User: What is the target, and where does the binder sit on it?

Advisor: It is a bacterial DNA mismatch endonuclease, or patch repair protein. A nanobody is modelled against a site made up of helices, strands and adjoining loops. The structures and binding outcomes here are all computed, with no measurements behind them.

User: The target sequence is: MEPLETTPAVRARMSKQSSRDTQVELALRRALYAAGLRYRVHRRPVRGVRREADIVFVSARVAVFVDGCFWHGCPEHATWPKRNAEFWRTKIEGNRSRDLDTDTRLAEAGWLAVRVWEHESAEAAAERVRAVVELRRAAH

The starting nanobody, numbered sequentially along its chain, is: EVQLVESGGGQVETGGSLRLSCQASGSTGIPLLMAWFRQRPGKEREFVATINYAGNDITYGSSVKGRFTISRDNAKSTVYLQMNSLKPEDTAVYYCYAHTSRSESWGQGTQVTVSS

The two are predicted to dock like this:
Amino acid sequence: MEPLETTPAVRARMSKQSSRDTQVELALRRALYAAGLRYRVHRRPVRGVRREADIVFVSARVAVFVDGCFWHGCPEHATWPKRNAEFWRTKIEGNRSRDLDTDTRLAEAGWLAVRVWEHESAEAAAERVRAVVELRRAAH
Amino acid sequence: EVQLVESGGGQVETGGSLRLSCQASGSTGIPLLMAWFRQRPGKEREFVATINYAGNDITYGSSVKGRFTISRDNAKSTVYLQMNSLKPEDTAVYYCYAHTSRSESWGQGTQVTVSS
């Protein structure tokens, strides 16, 4: 019995989305640092929530996730392969549900999840993150 | 993007009370952080109060602390601002603010007028 076939395009997408320190993540981190912000990377902000955030602002309790457009169902780029379309729709919808669950559980623990699409410019994303961090710091 | 609709503004005498409400709606996210801002005549928009999703991390602007109370009802996606001991200097347009995980939103504002 031969293994289930996957296309080269599907394999390429899968390999790209699993890496830490993607180009987008690094560009975002550089922009945040240049704006005078300091943070930790690749950290679970809440012990009871089994999700690692890409960037963590401990004092402001902000956890930043950099989301791939394919895997997380970006409204602008949310397409899935025509081959096995129902399988991919179910998979991506499951990821979106898990993202919402993570955001809610972090919020219940006093953290704010901030999600950045991989297609967003690092400068625009950094400004959005900075504004929220500063609001949370002023509130504390 | 979440849509925010304020209500409860109006006129009240000095020393009176008002309760503002802001209901969040829309398809794209949960309003995790909610807040109130205000813009007094001739002044810049200023922070009034913020509340986290759990309702256990609340902060007030110094000019309203002790007189205003923020609360939220997550089942209704609604944030409230109870304003007691109102003064003429509390006259402003009050704006609701929310941040989902992906975006921020502002309400259109509701006018509060406190007469002498």

True or false: the binder mutations Y53H/H99Y would boost affinity. Y53 in CDR2 packs on target A107 and E108, and H99 in CDR3 on target V132.

Advisor: False; predicted affinity goes down. Y99 adds packing on target L112 and a hydrogen bond to the A113 backbone, but H53 has no steady contact. Losing the tyrosine's packing may outweigh those gains.

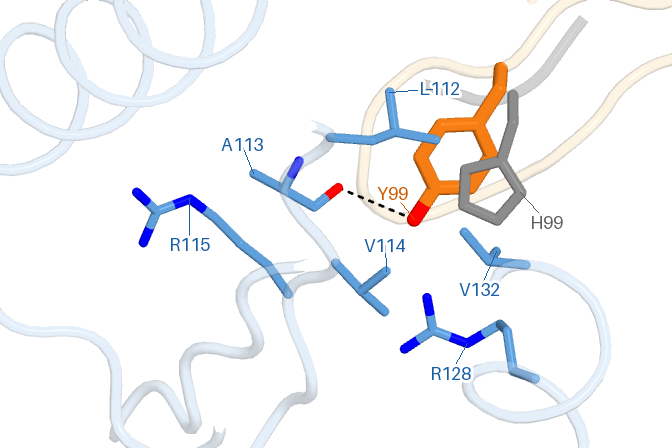
H99Y near target L112, A113 and V132, with the old side chain gray, the new one orange and target residues blue. In every panel, a dashed line is a polar contact in that particular model; the description keeps to bonds found in a majority of the models.

User: Suppose someone swaps in L32I/S101D. L32 in CDR1 touches target L112. S101 in CDR3 hydrogen-bonds to target D103, packs on A113 and R115, and pairs backbones with R115. Is that an upgrade?

Advisor: No, a large predicted downgrade, with no reliable pose emerging. Aspartate could repel target D103, though the branched isoleucine may also fit badly.

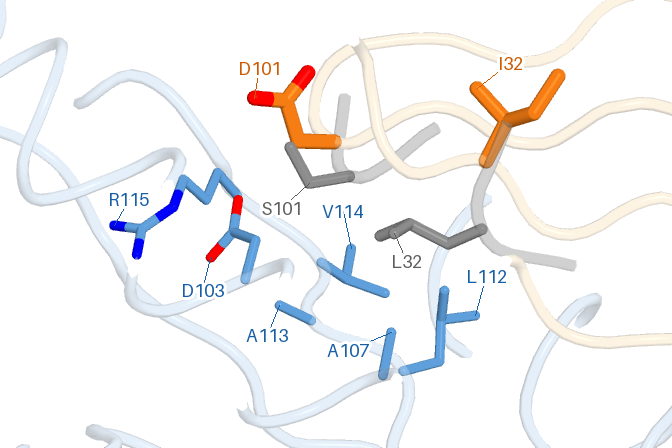
L32I/S101D near target D103, L112 and R115.

User: Could S101A alone, at that serine beside target D103, strengthen binding?

Advisor: Yes, it is predicted to, and this becomes the best design so far. A101 keeps the backbone pairing and packing with target R115, while binder N52 and N56 gain hydrogen bonds to the target backbone. The hydroxyl seems dispensable, and a small nonpolar group may settle better here.

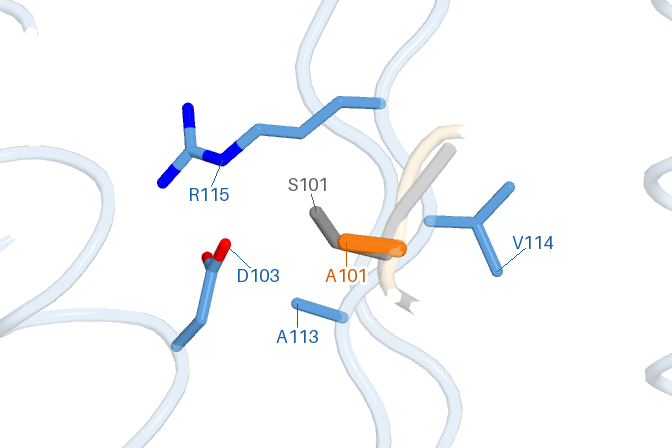
S101A near target D103, A113 and R115.

User: True or false: adding R102P/E104S would raise affinity. In CDR3, R102 forms salt bridges with target D67 and D99 and packs on R115 and W117. E104 forms a salt bridge with target R128 and touches V132.

Advisor: False; computed affinity falls. P102 makes only a backbone hydrogen bond to target R128, and S104 has no steady contact. Stripping away both charge pairing and packing probably explains it.

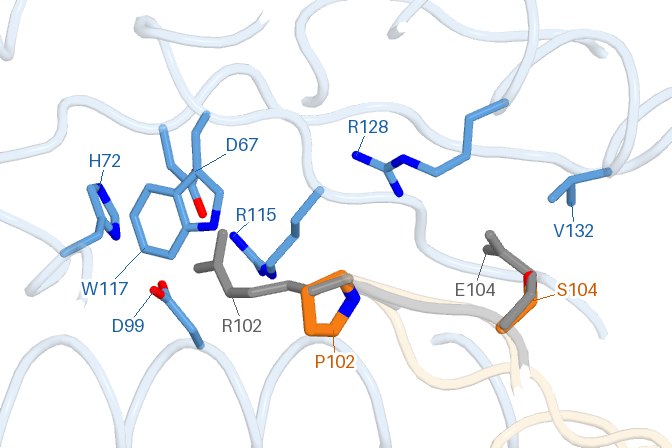
R102P/E104S near target D67, W117 and R128.

User: Would L32V/N52G be an upgrade? L32 now rests on target D103, and N52 hydrogen-bonds to the target A107 backbone.

Advisor: No, it is a steep downgrade in the predictions. V32 touches target A107 and L112 instead, G52 makes no lasting contact, and binder H99 loses its hold on target L112 and A113. Shrinking both side chains may leave this patch underfilled.

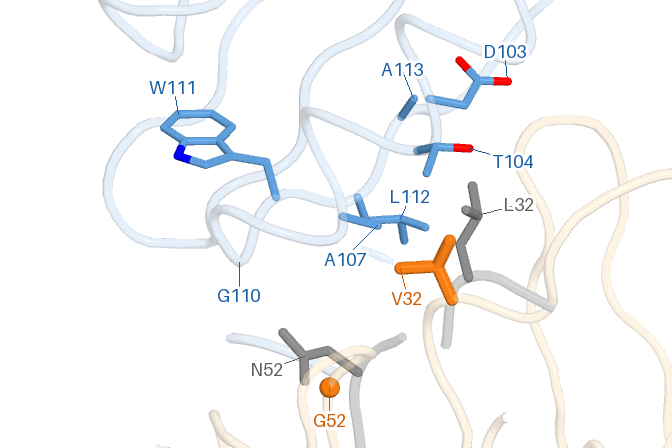
L32V/N52G near target D103, A107 and L112.

User: Could L33I/A101R boost binding? L33 in CDR1 packs on target L112 and L135, and A101 lies against target R115.

Advisor: No, it is expected to reduce binding sharply. I33 touches target L112 and R136. R101 forms a salt bridge with target D103 but brings its positive charge close to R115. The pose shifts and binder I30 leaves target L100, suggesting arginine may be hard to accommodate.

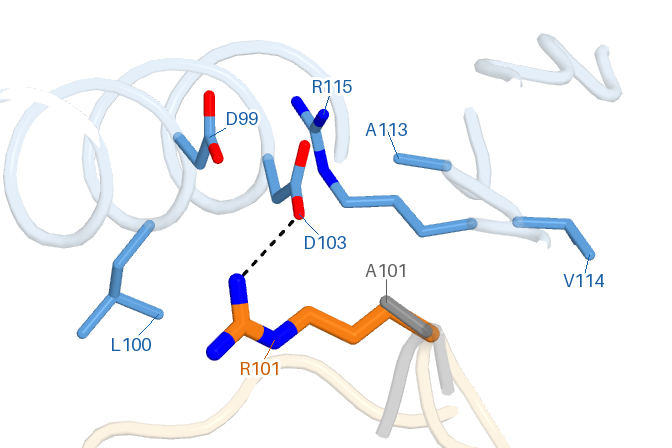
A101R near target L100, D103 and R115.

User: True or false: G29F/R102Y would increase affinity. G29 in CDR1 has no steady contact, while R102 pairs with target D67 and D99, close to R115.

Advisor: True, predicted affinity goes up, making this the best design so far. F29 packs on target R96. Y102 hydrogen-bonds to target D67 and packs on it, R115 and W117. Tyrosine plausibly keeps useful bulk while removing repulsion from R115, but either mutation could drive the gain.

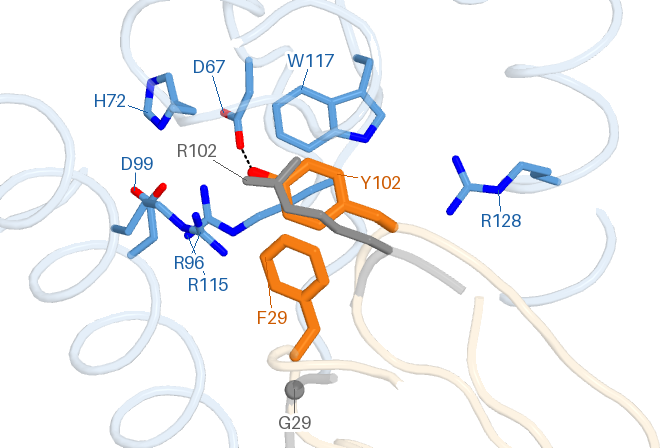
G29F/R102Y near target D67, R96, R115 and W117.

User: Suppose L32, which packs on target D103, is mutated with L32K. An upgrade?

Advisor: No, a severe predicted downgrade, and the variant has no dependable pose. Despite the nearby acid, this position seems to suit leucine's nonpolar shape, perhaps because partly burying a charge is costly.

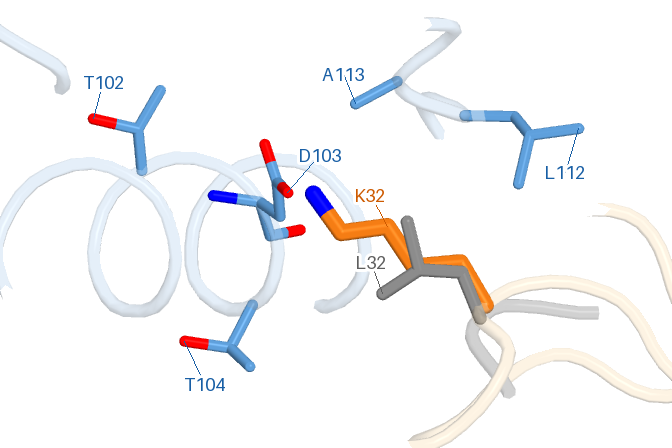
L32K, laid onto the earlier design's pose, near target D103 and L112.

User: Could Y102F/E104D improve binding? Y102 hydrogen-bonds to target D67, and E104 reaches target R128 and V132.

Advisor: No, modelled binding is much weaker. F102 still packs on target R115 and W117 but loses D67, while the shorter D104 only grazes its partners. The hydroxyl, glutamate's reach or both probably matter.

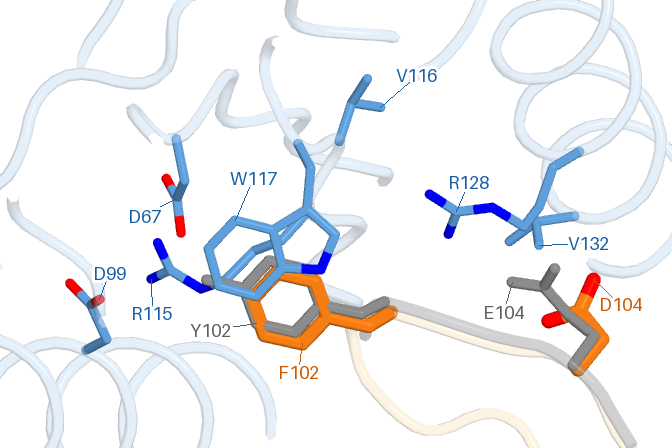
Y102F/E104D near target D67, W117 and R128.

User: True or false: Y97V would boost affinity. Y97 in CDR3 packs on target L135.

Advisor: False; predicted affinity drops heavily. Valine appears too short to reach that leucine, and binder H99 also loses target L112 and A113. The ring may both cover L135 and help position the loop.

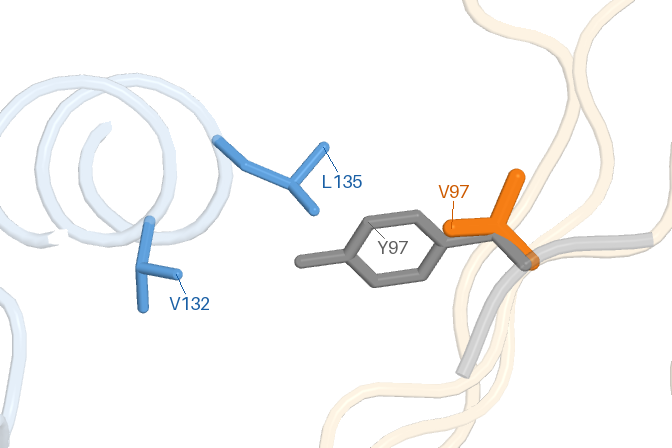
Y97V near target V132 and L135.

User: What about swapping in T28E, where the CDR1 threonine just brushes target R96? Is that an upgrade?

Advisor: No, a large computed downgrade. E28 forms a salt bridge with target R96, while binder E104 loses its own with target R128. That trade does not clearly explain so large a drop.

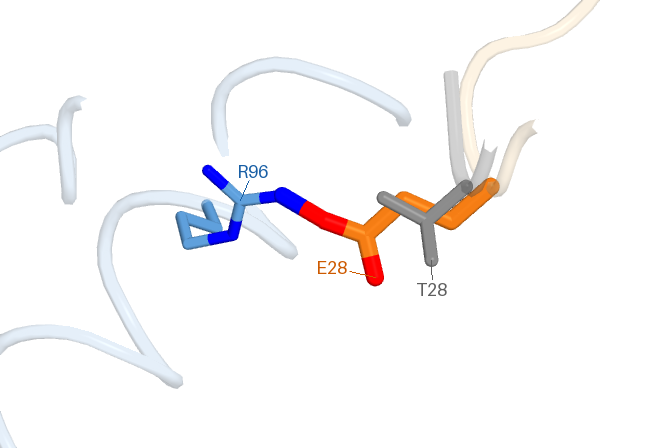
T28E near target R96.

User: Could N52M/A101P strengthen binding? N52 hydrogen-bonds to the target A107 backbone, and A101 pairs backbones with target R115.

Advisor: Yes, the prediction improves, and this is the best design so far. M52 packs on target A107, W111 and L112, while P101 preserves the R115 contacts. Methionine may fill a nonpolar patch and proline may stiffen the loop, though their contributions cannot be separated.

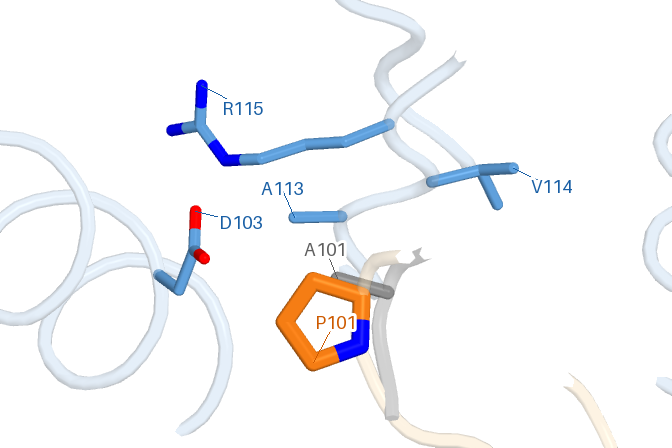
A101P near target D103, A113 and R115.

User: True or false: T50F/N56K would raise affinity. In CDR2, T50 skims target L135 and A139, and N56 hydrogen-bonds to the target E108 backbone.

Advisor: False; predicted affinity stays about level, so neither is kept. F50 packs on target L135 and R136, while K56 has no steady partner. The changes may offset each other, or both may matter little.

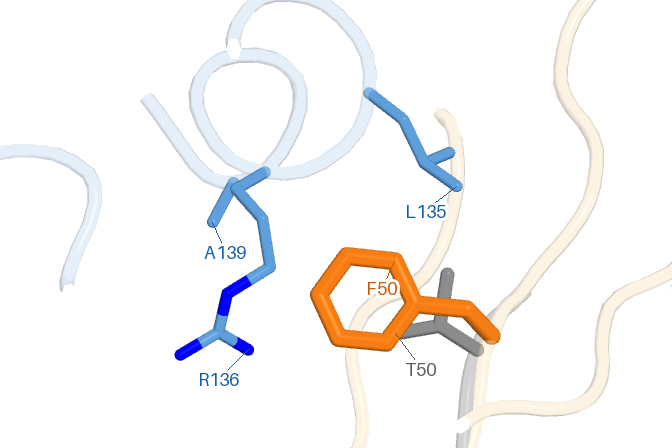
T50F near target L135, R136 and A139.

User: Would N56G/S103N be an upgrade? N56 has that bond to target E108, and S103 in CDR3 hardly touches target R128.

Advisor: No, more of a wash in the predictions, and it is not carried forward. G56 loses the bond and N103 remains marginal, suggesting neither position carries much of the interface.

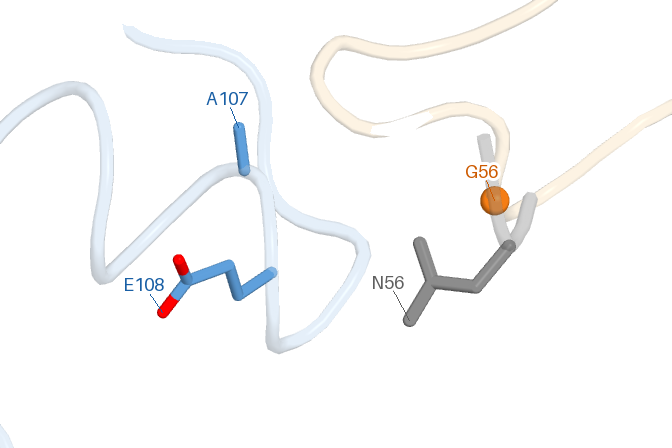
N56G near target A107 and E108.

User: Could H99F boost binding? H99 now packs on target L112, V114 and V132 and hydrogen-bonds to the A113 backbone.

Advisor: No, it is predicted to weaken binding greatly. Phenylalanine keeps the packing but cannot make that hydrogen bond, and binder E104 loses target R128 and V132. A polar ring seems useful even among these nonpolar neighbors.

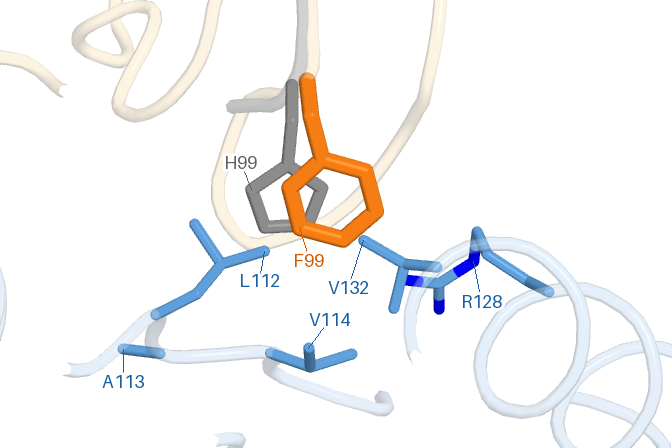
H99F near target L112, A113, V114 and V132.

User: True or false: A54V/D57T would increase affinity. In CDR2, A54 touches target E108, and D57 forms a salt bridge with target R136.

Advisor: False; computed affinity holds roughly steady, and the best design so far stays. V54 extends its packing to target T104 and A107, while T57 touches target G110. The extra packing may compensate for the lost salt bridge.

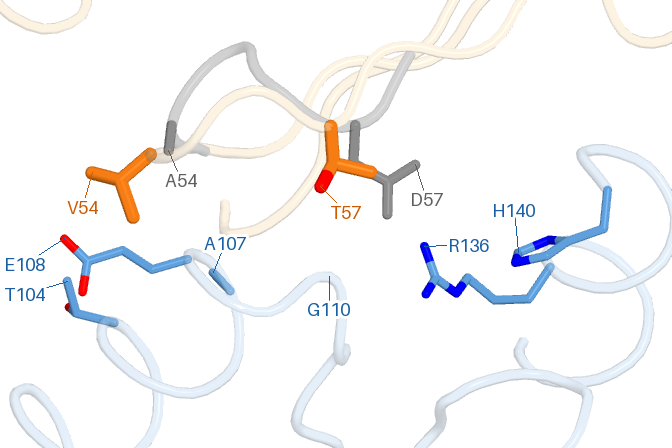
A54V/D57T near target T104, A107, G110 and R136.

User: Suppose L33I goes in alone, where L33 packs on target L112. An upgrade?

Advisor: No, a predicted downgrade. I33 still touches target L112, so the contacts do not explain it. Branching closer to the backbone may fit less well.

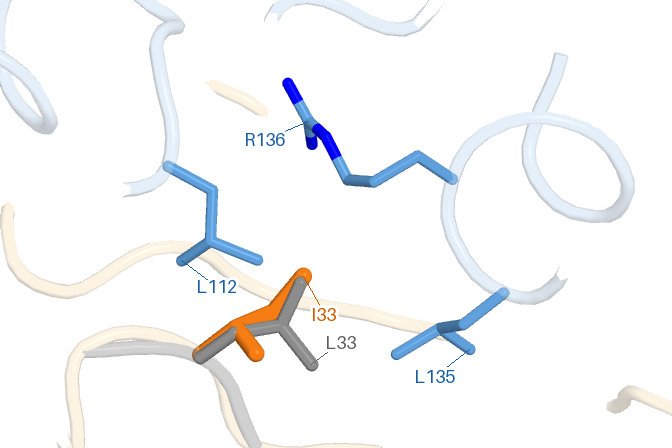
L33I near target L112, L135 and R136.

User: Could H99Y/P101W improve binding? H99 holds target L112, A113, V114 and V132, and P101 lies against target R115.

Advisor: No, expected binding is far weaker. Y99 loses target L112 and the A113 bond. W101 keeps the backbone pairing but packs on target R96 and D99, while binder I30 and E104 lose contacts. The larger rings may crowd the interface.

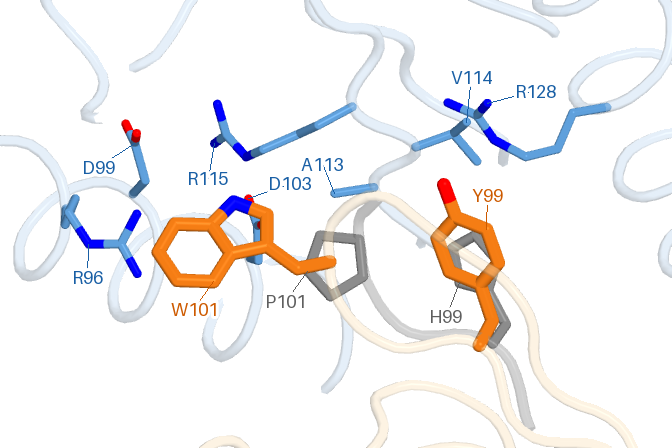
H99Y/P101W near target R96, D99, A113 and R115.

User: Which design is best overall?

Advisor: The one carrying G29F/N52M/S101P/R102Y, which has a confidently modelled interface and is predicted to bind far better than the start.

Its sequence is: EVQLVESGGGQVETGGSLRLSCQASGSTFIPLLMAWFRQRPGKEREFVATIMYAGNDITYGSSVKGRFTISRDNAKSTVYLQMNSLKPEDTAVYYCYAHTPYSESWGQGTQVTVSS

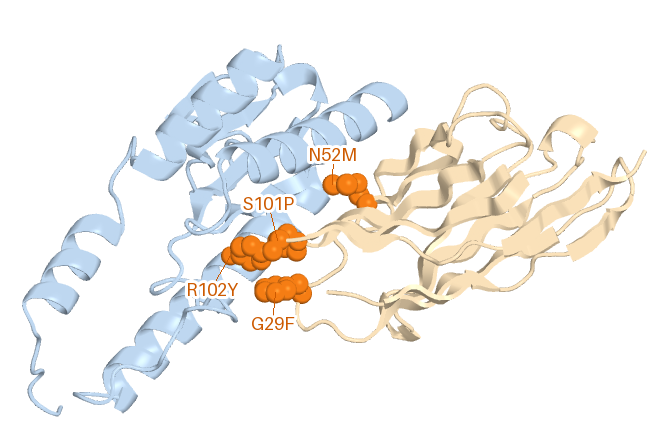
The whole final complex, with the target pale blue, the binder pale orange and side chains that differ from the start as orange spheres.

User: What does this target want from a binder?

Advisor: The predictions favor a CDR3 fitted closely against the target strand from L112 to W117. On the binder, that means histidine at 99 to pack and hydrogen-bond to target A113, and compact, nonpolar alanine or proline at 101, pairing backbones with target R115. Tyrosine at 102 spans target D67 and W117, glutamate at 104 reaches target R128, and tyrosine at 97 covers target L135.

Around target L112, they favor leucines at binder 32 and 33 and methionine at 52. The evidence for M52 and F29 comes only from paired mutations, and F29's contact with target R96 is not evident in the final model. Binder positions 50, 54, 56, 57 and 103 appear more tolerant.

They disfavor lysine at binder 32, glutamate at 28, isoleucine at 33, valine at 97 and phenylalanine at 99. Variants with a charged or bulky residue at 101, or a shorter one at 104, also fare poorly, though each includes a second mutation. A new salt bridge is no guarantee of better predicted binding, so preserving the close fit comes first.